# Exploring an antibody interface with a bacterial dehydratase

The starting design was an antibody Fv set against a largely helical face of its target, a putative bacterial pterin-4-alpha-carbinolamine dehydratase. Every structure and binding effect here was predicted by computer, and none was measured.

Target: MADKMDARQIKEALASLPGWRLNEAYTGIKGDKSPHDAIERAFDFPDFSAAWGFMNRCALEAEKGDHHPDWSNCYNQVVVRLTTHHCGGVSELDFALARRMNAFCNQR

Starting design: VH: EVQLLESGPGLVKPSQTLSLTCTVSGGSISDILYAWSWIRQHPGKGLEWIGYIYYDGDANYNPSLKSRVAMSVDTSKNQFSLTLSSVTAADTAVYYCARLGLAYLQFDIWGQGTLVTVSS VL: DIQMTQSPSSLSASVGDRVTIACRASQSISKNLNWYQQKPGKAPKLLIYAASTLQSGVPSRFSGSGSGTDFTLTISSVRPEDFATYFCQQGFTDSFTFGQGTKVDIK

Structure prediction before any mutation:
Amino acid sequence: MADKMDARQIKEALASLPGWRLNEAYTGIKGDKSPHDAIERAFDFPDFSAAWGFMNRCALEAEKGDHHPDWSNCYNQVVVRLTTHHCGGVSELDFALARRMNAFCNQR
Amino acid sequence: EVQLLESGPGLVKPSQTLSLTCTVSGGSISDILYAWSWIRQHPGKGLEWIGYIYYDGDANYNPSLKSRVAMSVDTSKNQFSLTLSSVTAADTAVYYCARLGLAYLQFDIWGQGTLVTVSS
Amino acid sequence: DIQMTQSPSSLSASVGDRVTIACRASQSISKNLNWYQQKPGKAPKLLIYAASTLQSGVPSRFSGSGSGTDFTLTISSVRPEDFATYFCQQGFTDSFTFGQGTKVDIK
Repeated sequence: MADKMDARQIKEALASLPGWRLNEAYTGIKGDKSPHDAIERAFDFPDFSAAWGFMNRCALEAEKGDHHPDWSNCYNQVVVRLTTHHCGGVSELDFALARRMNAFCNQR
Repeated sequence: EVQLLESGPGLVKPSQTLSLTCTVSGGSISDILYAWSWIRQHPGKGLEWIGYIYYDGDANYNPSLKSRVAMSVDTSKNQFSLTLSSVTAADTAVYYCARLGLAYLQFDIWGQGTLVTVSS
Repeated sequence: DIQMTQSPSSLSASVGDRVTIACRASQSISKNLNWYQQKPGKAPKLLIYAASTLQSGVPSRFSGSGSGTDFTLTISSVRPEDFATYFCQQGFTDSFTFGQGTKVDIK
């Protein structure tokens, strides 16, 4: 079980996580939740095939951890938002998945 | 209570391959919050990080050792392993396995360590 | 690689003394600095992560401070069980490096 991180903890952990930023006003995929913390990143790829490949790897990782992103894809761009619903904000689970996403993006 | 324990031969001859296994108990090696690491401590020197591995076998190695290091994971045995090839006396050290936290990149649980001596 | 330099290499202290150990990074690592304690014949033990956050179970006499390149571990009133070697470690990149250690001995 992962505990909610406060803004200081999130900012400290973000310092070692390139490309991600804190969103303190995330309202859920439908915009129907009270504002809460999420971390987010946009990824750019050379084309759709590369973006889709990245999303497939990420999806398998998310399913293994039973911890799924709010994300969207348009052509070569994937926008990801991570939050932990059961704690009402960002937890270590979000950082664990975000680090895996960064690793998948950078692997050559 | 998560615990880590190193096992393997304490003596290895020069030019041979050092092999070590870490057994995780009280927790799962497949826990996505963590990666699993080897760290060594040379006599009279400090700590040197060797590498870490995720449950699915994805590994990252210290660049200075990368050409000689391989790590693997066996989730069915809740174990991860290290091999270091072409050893010399410079590889004599206490070898630790450790759990790596992924939020702050900290080693929060360590095994007791095992001394590996490289000698003829 | 990011080099971590500790000072002093060793120091002597009496029970009750305030002890300060420095750690310097070769480049800014923000607050991504962890501290460990190691007693002879034992594995290192995590004391502090994120420069200033105490690990669960660590006595409040331990504290950490700093950001960027310069960091400090402080023991406000040293106790007999605190005579050990202390290491810093950067958690800024996943190519981890440790300081060379600071030995704290009984005076």

H: and L: mark the binder's heavy and light chains, and residues without a prefix belong to the target. Numbering is sequential along each chain and follows no antibody scheme.

In CDR-H1, H:I32 lay against G65 and L93, and H:L33 against E92 and L93. CDR-H2 gathered around R100 and reached E61, K64 and Q107. CDR-H3 settled around R99 and extended to Q9 and A13, while L:K31 and L:A50 rested on E12. Each round made substitutions in the best design so far, the incumbent.

## Round 1: H:L33R + H:L102V + L:S52V

Given these substitutions, the binder was predicted to bind far worse. H:L33 had covered E92 and L93, H:L102 had covered A96 and R99, and L:S52 had no lasting contact. The variant could not be placed reliably. Putting a charge beside L93 or shortening H:L102 may have spoiled the packing, but neither was tested alone.

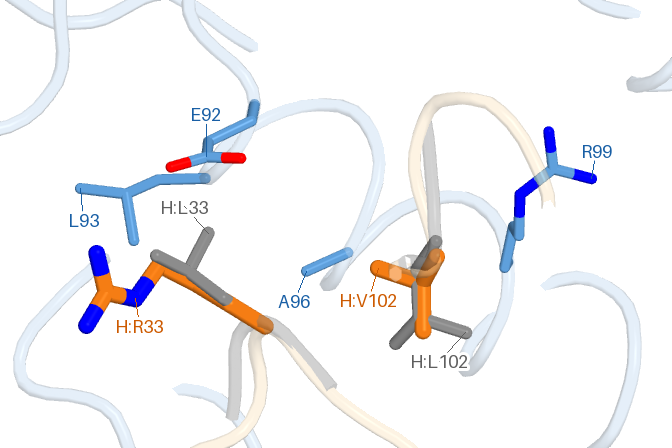
H:L33R and H:L102V, with old side chains in gray, new ones in orange, and target residues E92, L93, A96 and R99 in blue. Only one of the repeated predictions is pictured each time, with dashes for its possible hydrogen bonds; some don't hold up in repeat predictions, and the text doesn't count them.

## Round 2: H:D56H

The predicted affinity with H:D56H trailed the incumbent's by a wide margin. The aspartate had formed a salt bridge with R100, despite sitting near the similarly charged E61. Histidine gave no dependable binding geometry, suggesting that attraction to R100 mattered more than repulsion from E61.

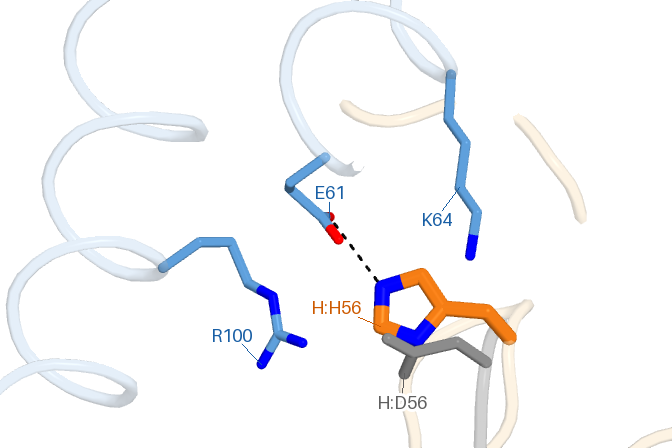
H:D56H beside target residues E61, K64 and R100.

## Round 3: H:Y54Q

H:Y54Q was expected to leave the binder much less able to bind. The tyrosine had leaned on R100, and with glutamine the complex could not be modelled confidently. An aromatic ring offers arginine a broad, flat surface that a flexible amide probably could not replace.

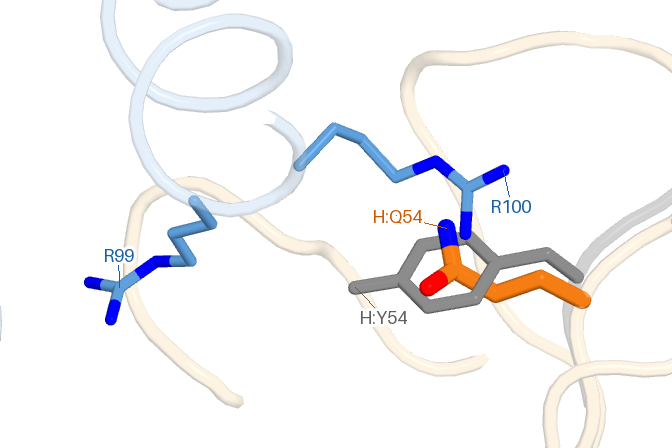
H:Y54Q beside target residues R99 and R100.

## Round 4: H:L102I + H:L105N + L:F92Q

As modelled, this variant looked likely to bind far less tightly than the incumbent. Both leucines had pressed against R99, while L:F92 only grazed A15 and S16. No trustworthy arrangement emerged, so disturbed packing around R99 was only a plausible explanation. The starting design remained the incumbent.

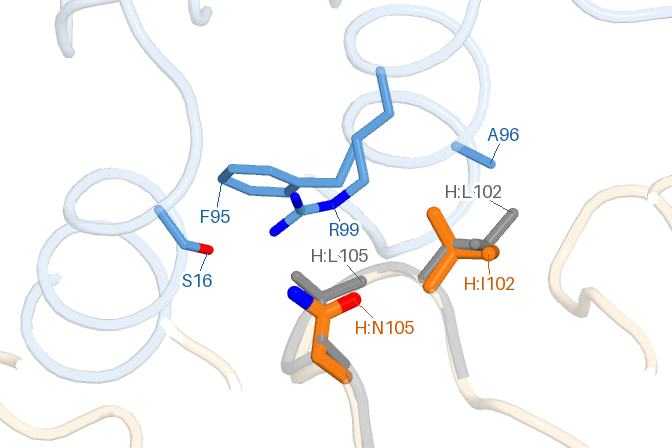
H:L102I and H:L105N with target residues S16, F95, A96 and R99.

## Round 5: H:D58I + H:A103S + L:N32L

The model said this combination strengthened the interface, and it became the incumbent. H:D58I traded a salt bridge with R100 and a hydrogen bond to Q107 for packing against the target's F104 and Q107. L:L32 settled onto A15 and S16, which the asparagine had only brushed. H:A103S gave up packing on E92 and a backbone hydrogen bond to R99, leaving glancing contacts.

Elsewhere, H:D56 gained a salt bridge with R57, and H:I32 reached K64. The new nonpolar contacts may have outweighed the lost polar ones, though no single substitution could claim the credit.

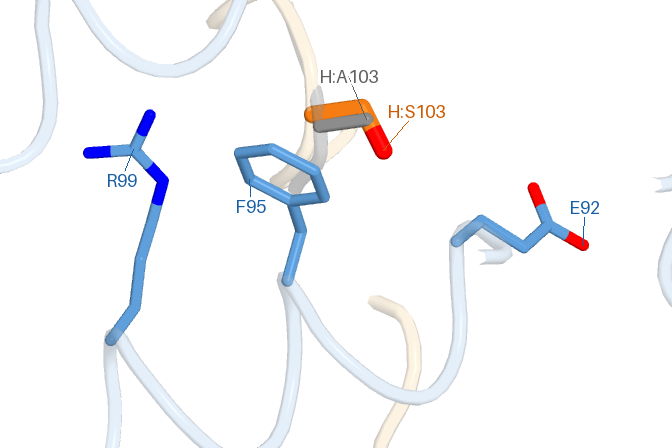
H:A103S with target residues E92, F95 and R99.

## Round 6: H:S103N + H:Y104G + L:L32I

With these substitutions, the binder was expected to bind far worse than the new incumbent. H:N103 picked up packing against E92, but glycine erased H:Y104's contact with A13 and its hydrogen bond to the Q9 backbone. L:I32 held S16 but lost its packing on A15. Removing the ring, and perhaps loosening the loop, seemed the likeliest cost.

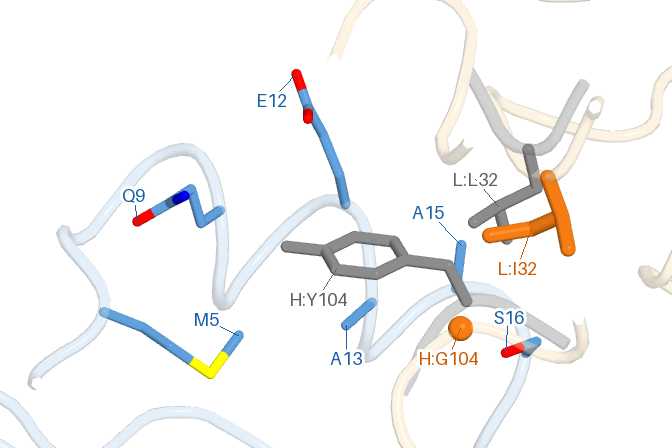
L:L32I and H:Y104G with target residues M5, Q9, E12, A13, A15 and S16.

## Round 7: H:Y104F

The computed affinity with H:Y104F roughly equalled the incumbent's, so the incumbent stayed. Phenylalanine lost the hydrogen bond to the Q9 backbone but lay against M5, Q9, E12 and A13. The hydroxyl appeared dispensable, perhaps because broader packing made up for it.

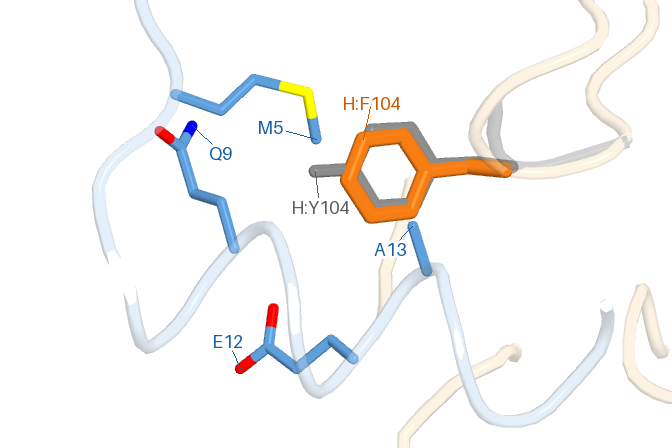
H:Y104F among target residues M5, Q9, E12 and A13.

## Round 8: H:S103N + L:L32N + L:G91A

This set was predicted to leave the binder less able to bind. H:N103 met E92 and made a backbone hydrogen bond to R99, while L:A91 skimmed S16 as glycine had. However, restoring L:N32 loosened contact with A15 and S16, and H:Y104 lost its bond to Q9. Those losses may have outweighed the gains.

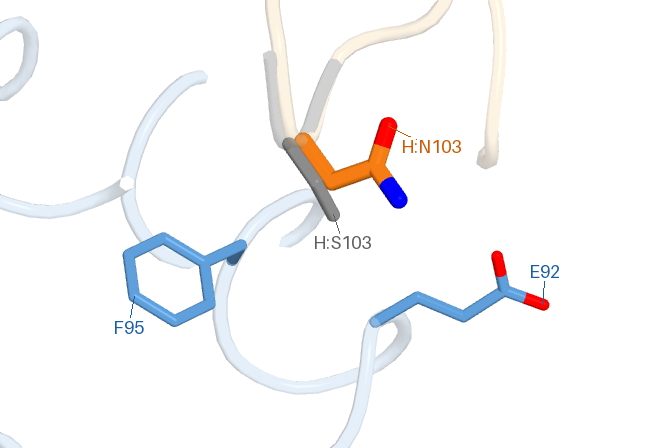
H:S103N near target residues E92 and F95.

## Round 9: H:Y104F + L:F92Y + L:T93I

In the prediction, this variant bound about as tightly as the incumbent, and it was not kept. H:F104 again exchanged the Q9 hydrogen bond for wider packing. Either ring at L:92 rested on A15, and neither residue at L:93 engaged the target steadily, consistent with little net change.

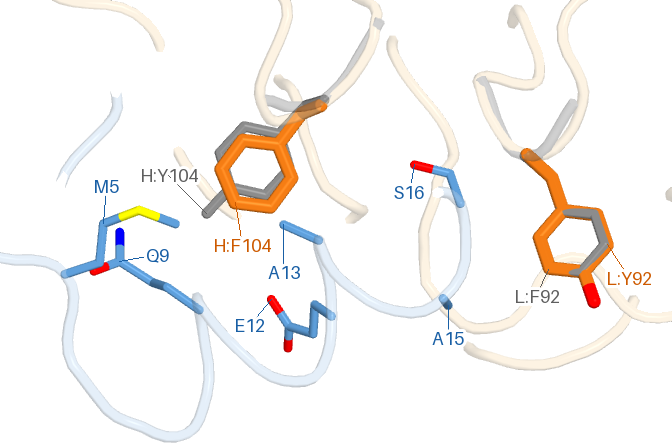
H:Y104F and L:F92Y with target residues M5, Q9, E12, A13, A15 and S16.

## Round 10: H:I32L

According to the model, H:I32L strengthened the interface, and it was carried forward. Isoleucine had touched K64 and G65, whereas leucine lay against E61 and K64. Charged side chains have hydrocarbon stems, and moving the branch point outward probably let leucine fit those stems better.

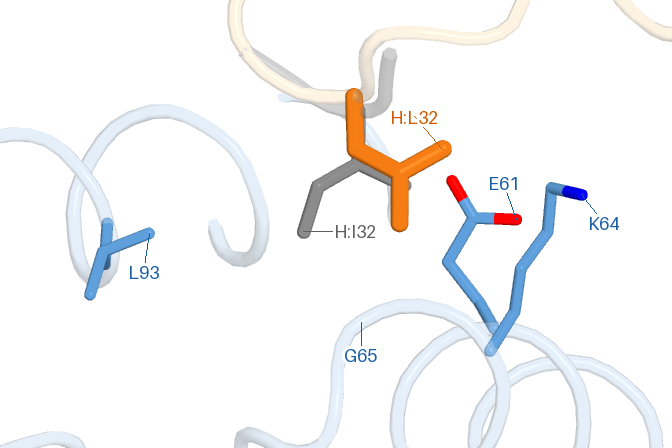
H:I32L with target residues E61, K64, G65 and L93.

## Round 11: H:D31N

Given H:D31N, the binder was predicted to bind much as before, and the incumbent stood. Neither residue made lasting contact with the target, which probably explained why removing the charge mattered so little.

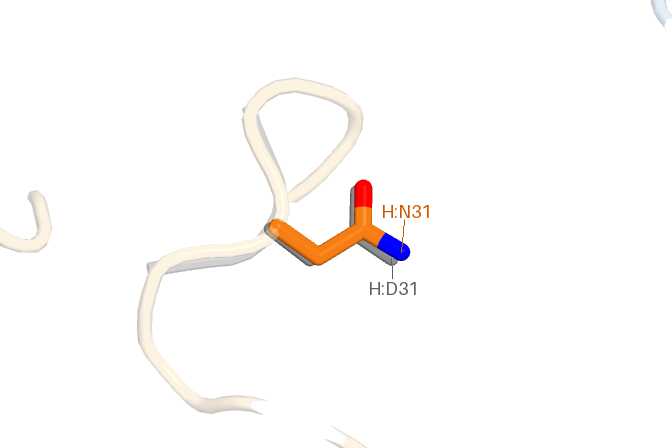
H:D31N, with no target residue close enough to draw.

## Round 12: H:L32D + H:L102F + L:K31R

The modelled affinity of this combination fell far short of the incumbent's. H:D32 replaced leucine's packing with a salt bridge to K64 and a hydrogen bond to the G65 backbone, but brought negative charge close to E61. L:R31 stayed against E12 and added a salt bridge to it, while approaching the positive R8. H:F102 kept leucine's contacts, and H:S30 gained a backbone hydrogen bond to K64.

Each new salt bridge thus came with a like-charged neighbour. That repulsion, along with the cost of stripping water from charged groups, may have overwhelmed the new bonds.

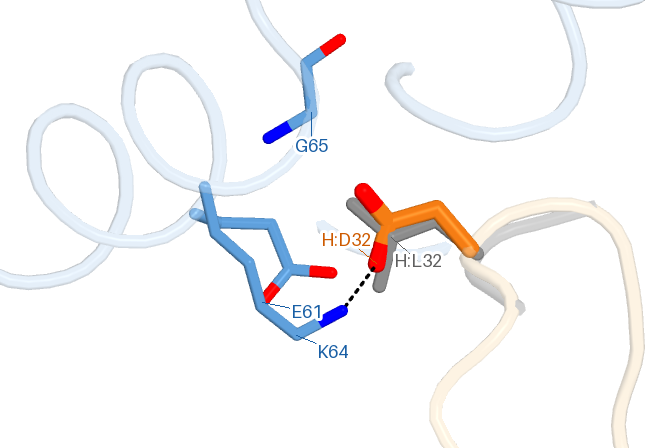
H:L32D beside target residues E61, K64 and G65.

## Round 13: H:Y54Q

Made in the current incumbent, H:Y54Q was again expected to leave the binder far less able to bind. This time glutamine could be seen lying against R100 and hydrogen bonding to it, while H:Y55 gained a hydrogen bond to R57. These contacts did not explain the loss, although both rounds with this substitution pointed to a need for the ring.

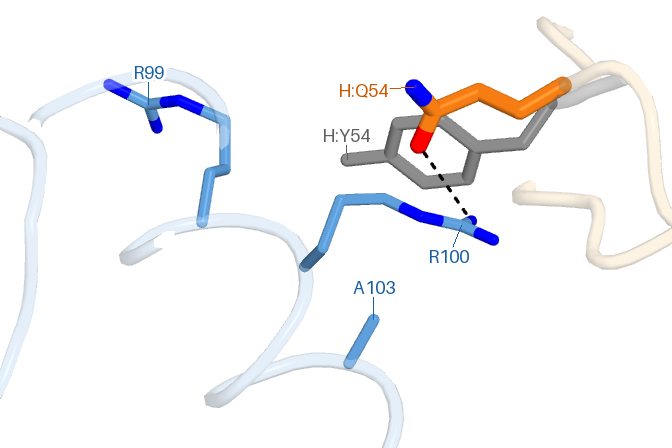
H:Y54Q with target residues R99, R100 and A103.

## Round 14: H:S30R + H:L105E + L:S30D

Taken together, these substitutions were predicted to make binding far less tight. The serines had been peripheral, H:S30 near K64 and L:S30 near A15, while H:L105 had rested on R99. The variant had no reliable placement. Losing the leucine could have been responsible, as could any of the added charges.

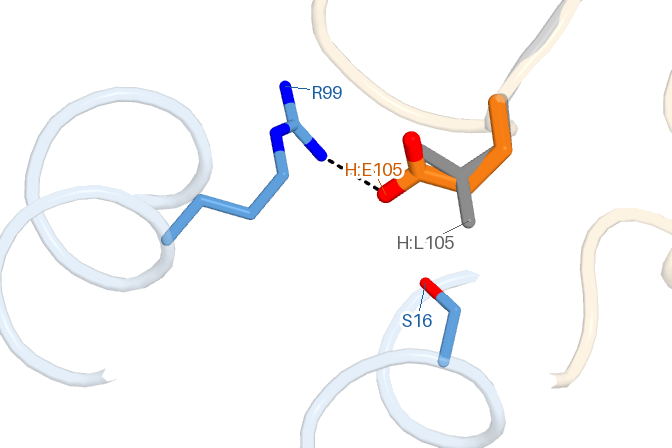
H:L105E near target residues S16 and R99.

## Round 15: H:L102Q + H:S103Y + H:L105E

The model said this set greatly weakened the interface. H:Q102 kept its contacts with R99 but lost A96. H:Y103 reached M5 and E92 and made a backbone hydrogen bond to R99, while H:Y104 lost its bond to Q9. H:E105 stayed against R99 and added a salt bridge. One reading was that this patch preferred nonpolar cover to charge pairing, though the bulky new tyrosine may also have disturbed the loop.

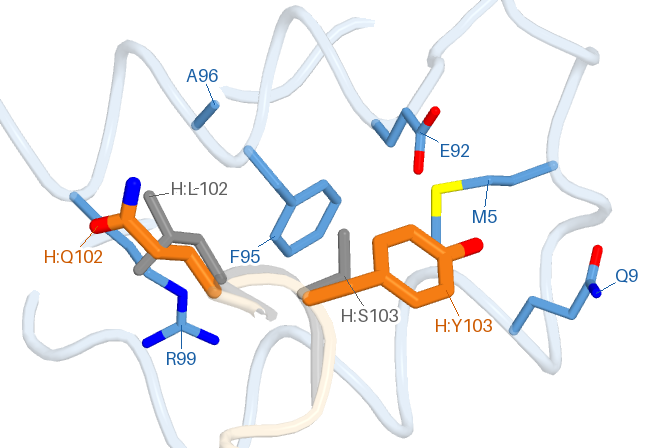
H:S103Y and H:L102Q with target residues M5, Q9, E92, F95, A96 and R99.

## Round 16: H:Y55L

With H:Y55L, the binder was expected to bind far worse. Tyrosine had lain along E61 and K64 and hydrogen bonded to E61. Leucine lost all of this and merely brushed R100, presumably lacking the reach as well as the hydroxyl. A new contact between H:I58 and the target's A103 did not compensate.

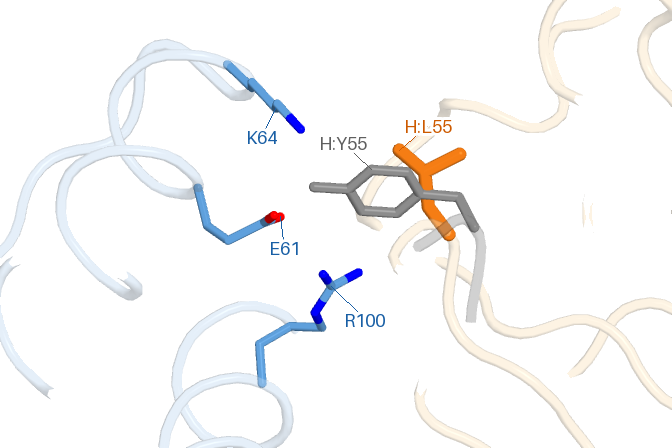
H:Y55L with target residues E61, K64 and R100.

## Round 17: H:Y104F + H:Q106E + L:G91A

The predicted affinity of this variant exceeded the incumbent's, and all three substitutions were kept. H:F104 again traded the Q9 hydrogen bond for packing across M5, Q9, E12 and A13. H:106 had no steady target contact before or after, and L:91 still only skimmed S16. Nearby, H:S103 gained a backbone hydrogen bond to R99.

H:Y104F alone had been neutral in an earlier incumbent, and L:G91A had been part of a losing set. The combination may have subtly repositioned CDR-H3, but the contacts did not reveal which substitution mattered.

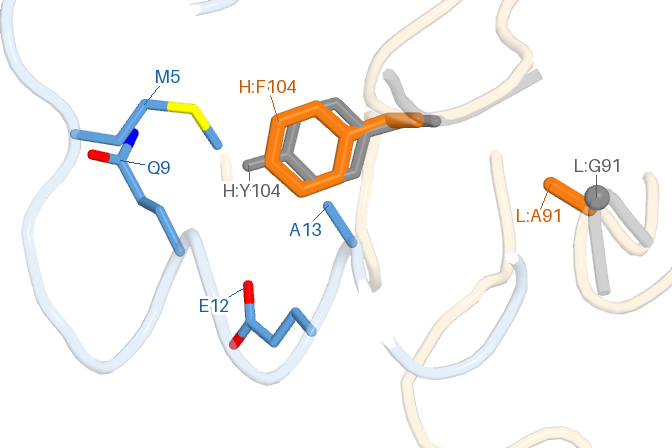
H:Y104F and L:G91A with target residues M5, Q9, E12 and A13.

## The final design

The best design came from round 17 and carried H:I32L + H:D58I + H:A103S + H:Y104F + H:Q106E + L:N32L + L:G91A. It was predicted to bind far better than the start, with a confidently modelled interface.

Final design: VH: EVQLLESGPGLVKPSQTLSLTCTVSGGSISDLLYAWSWIRQHPGKGLEWIGYIYYDGIANYNPSLKSRVAMSVDTSKNQFSLTLSSVTAADTAVYYCARLGLSFLEFDIWGQGTLVTVSS VL: DIQMTQSPSSLSASVGDRVTIACRASQSISKLLNWYQQKPGKAPKLLIYAASTLQSGVPSRFSGSGSGTDFTLTISSVRPEDFATYFCQQAFTDSFTFGQGTKVDIK

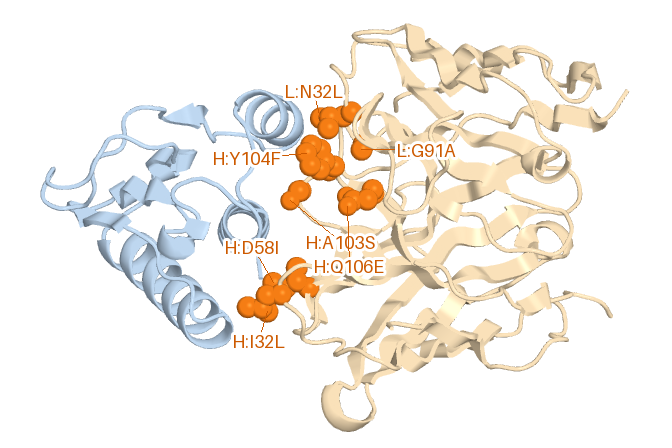
The whole final complex, with the target in pale blue, the binder in pale orange, and side chains that differ from the start as orange spheres.

## What this target wants from a binder

The predictions favored a CDR-H2 with tyrosine at H:54 against R100, tyrosine at H:55 against E61 and K64, and aspartate at H:56 pairing with R57 and R100. Each was costly to replace on its own. A single substitution also supported leucine over isoleucine at H:32, beside E61 and K64.

Evidence from combined substitutions, and so less certain, favored nonpolar packing elsewhere: leucines at H:102 and H:105 around A96 and R99, leucine at H:33 on E92 and L93, isoleucine at H:58 on the target's F104 and Q107, and leucine at L:32 on A15 and S16. At H:104, either tyrosine or phenylalanine suited the surface around Q9 and A13.

The predictions disfavored removing the heavy chain's contacting rings, as well as sets that swapped interface leucines for polar or charged residues, even when new salt bridges formed. Although this face of the target was rich in charges, the favored binder met most of them with well-fitted aromatic and aliphatic side chains.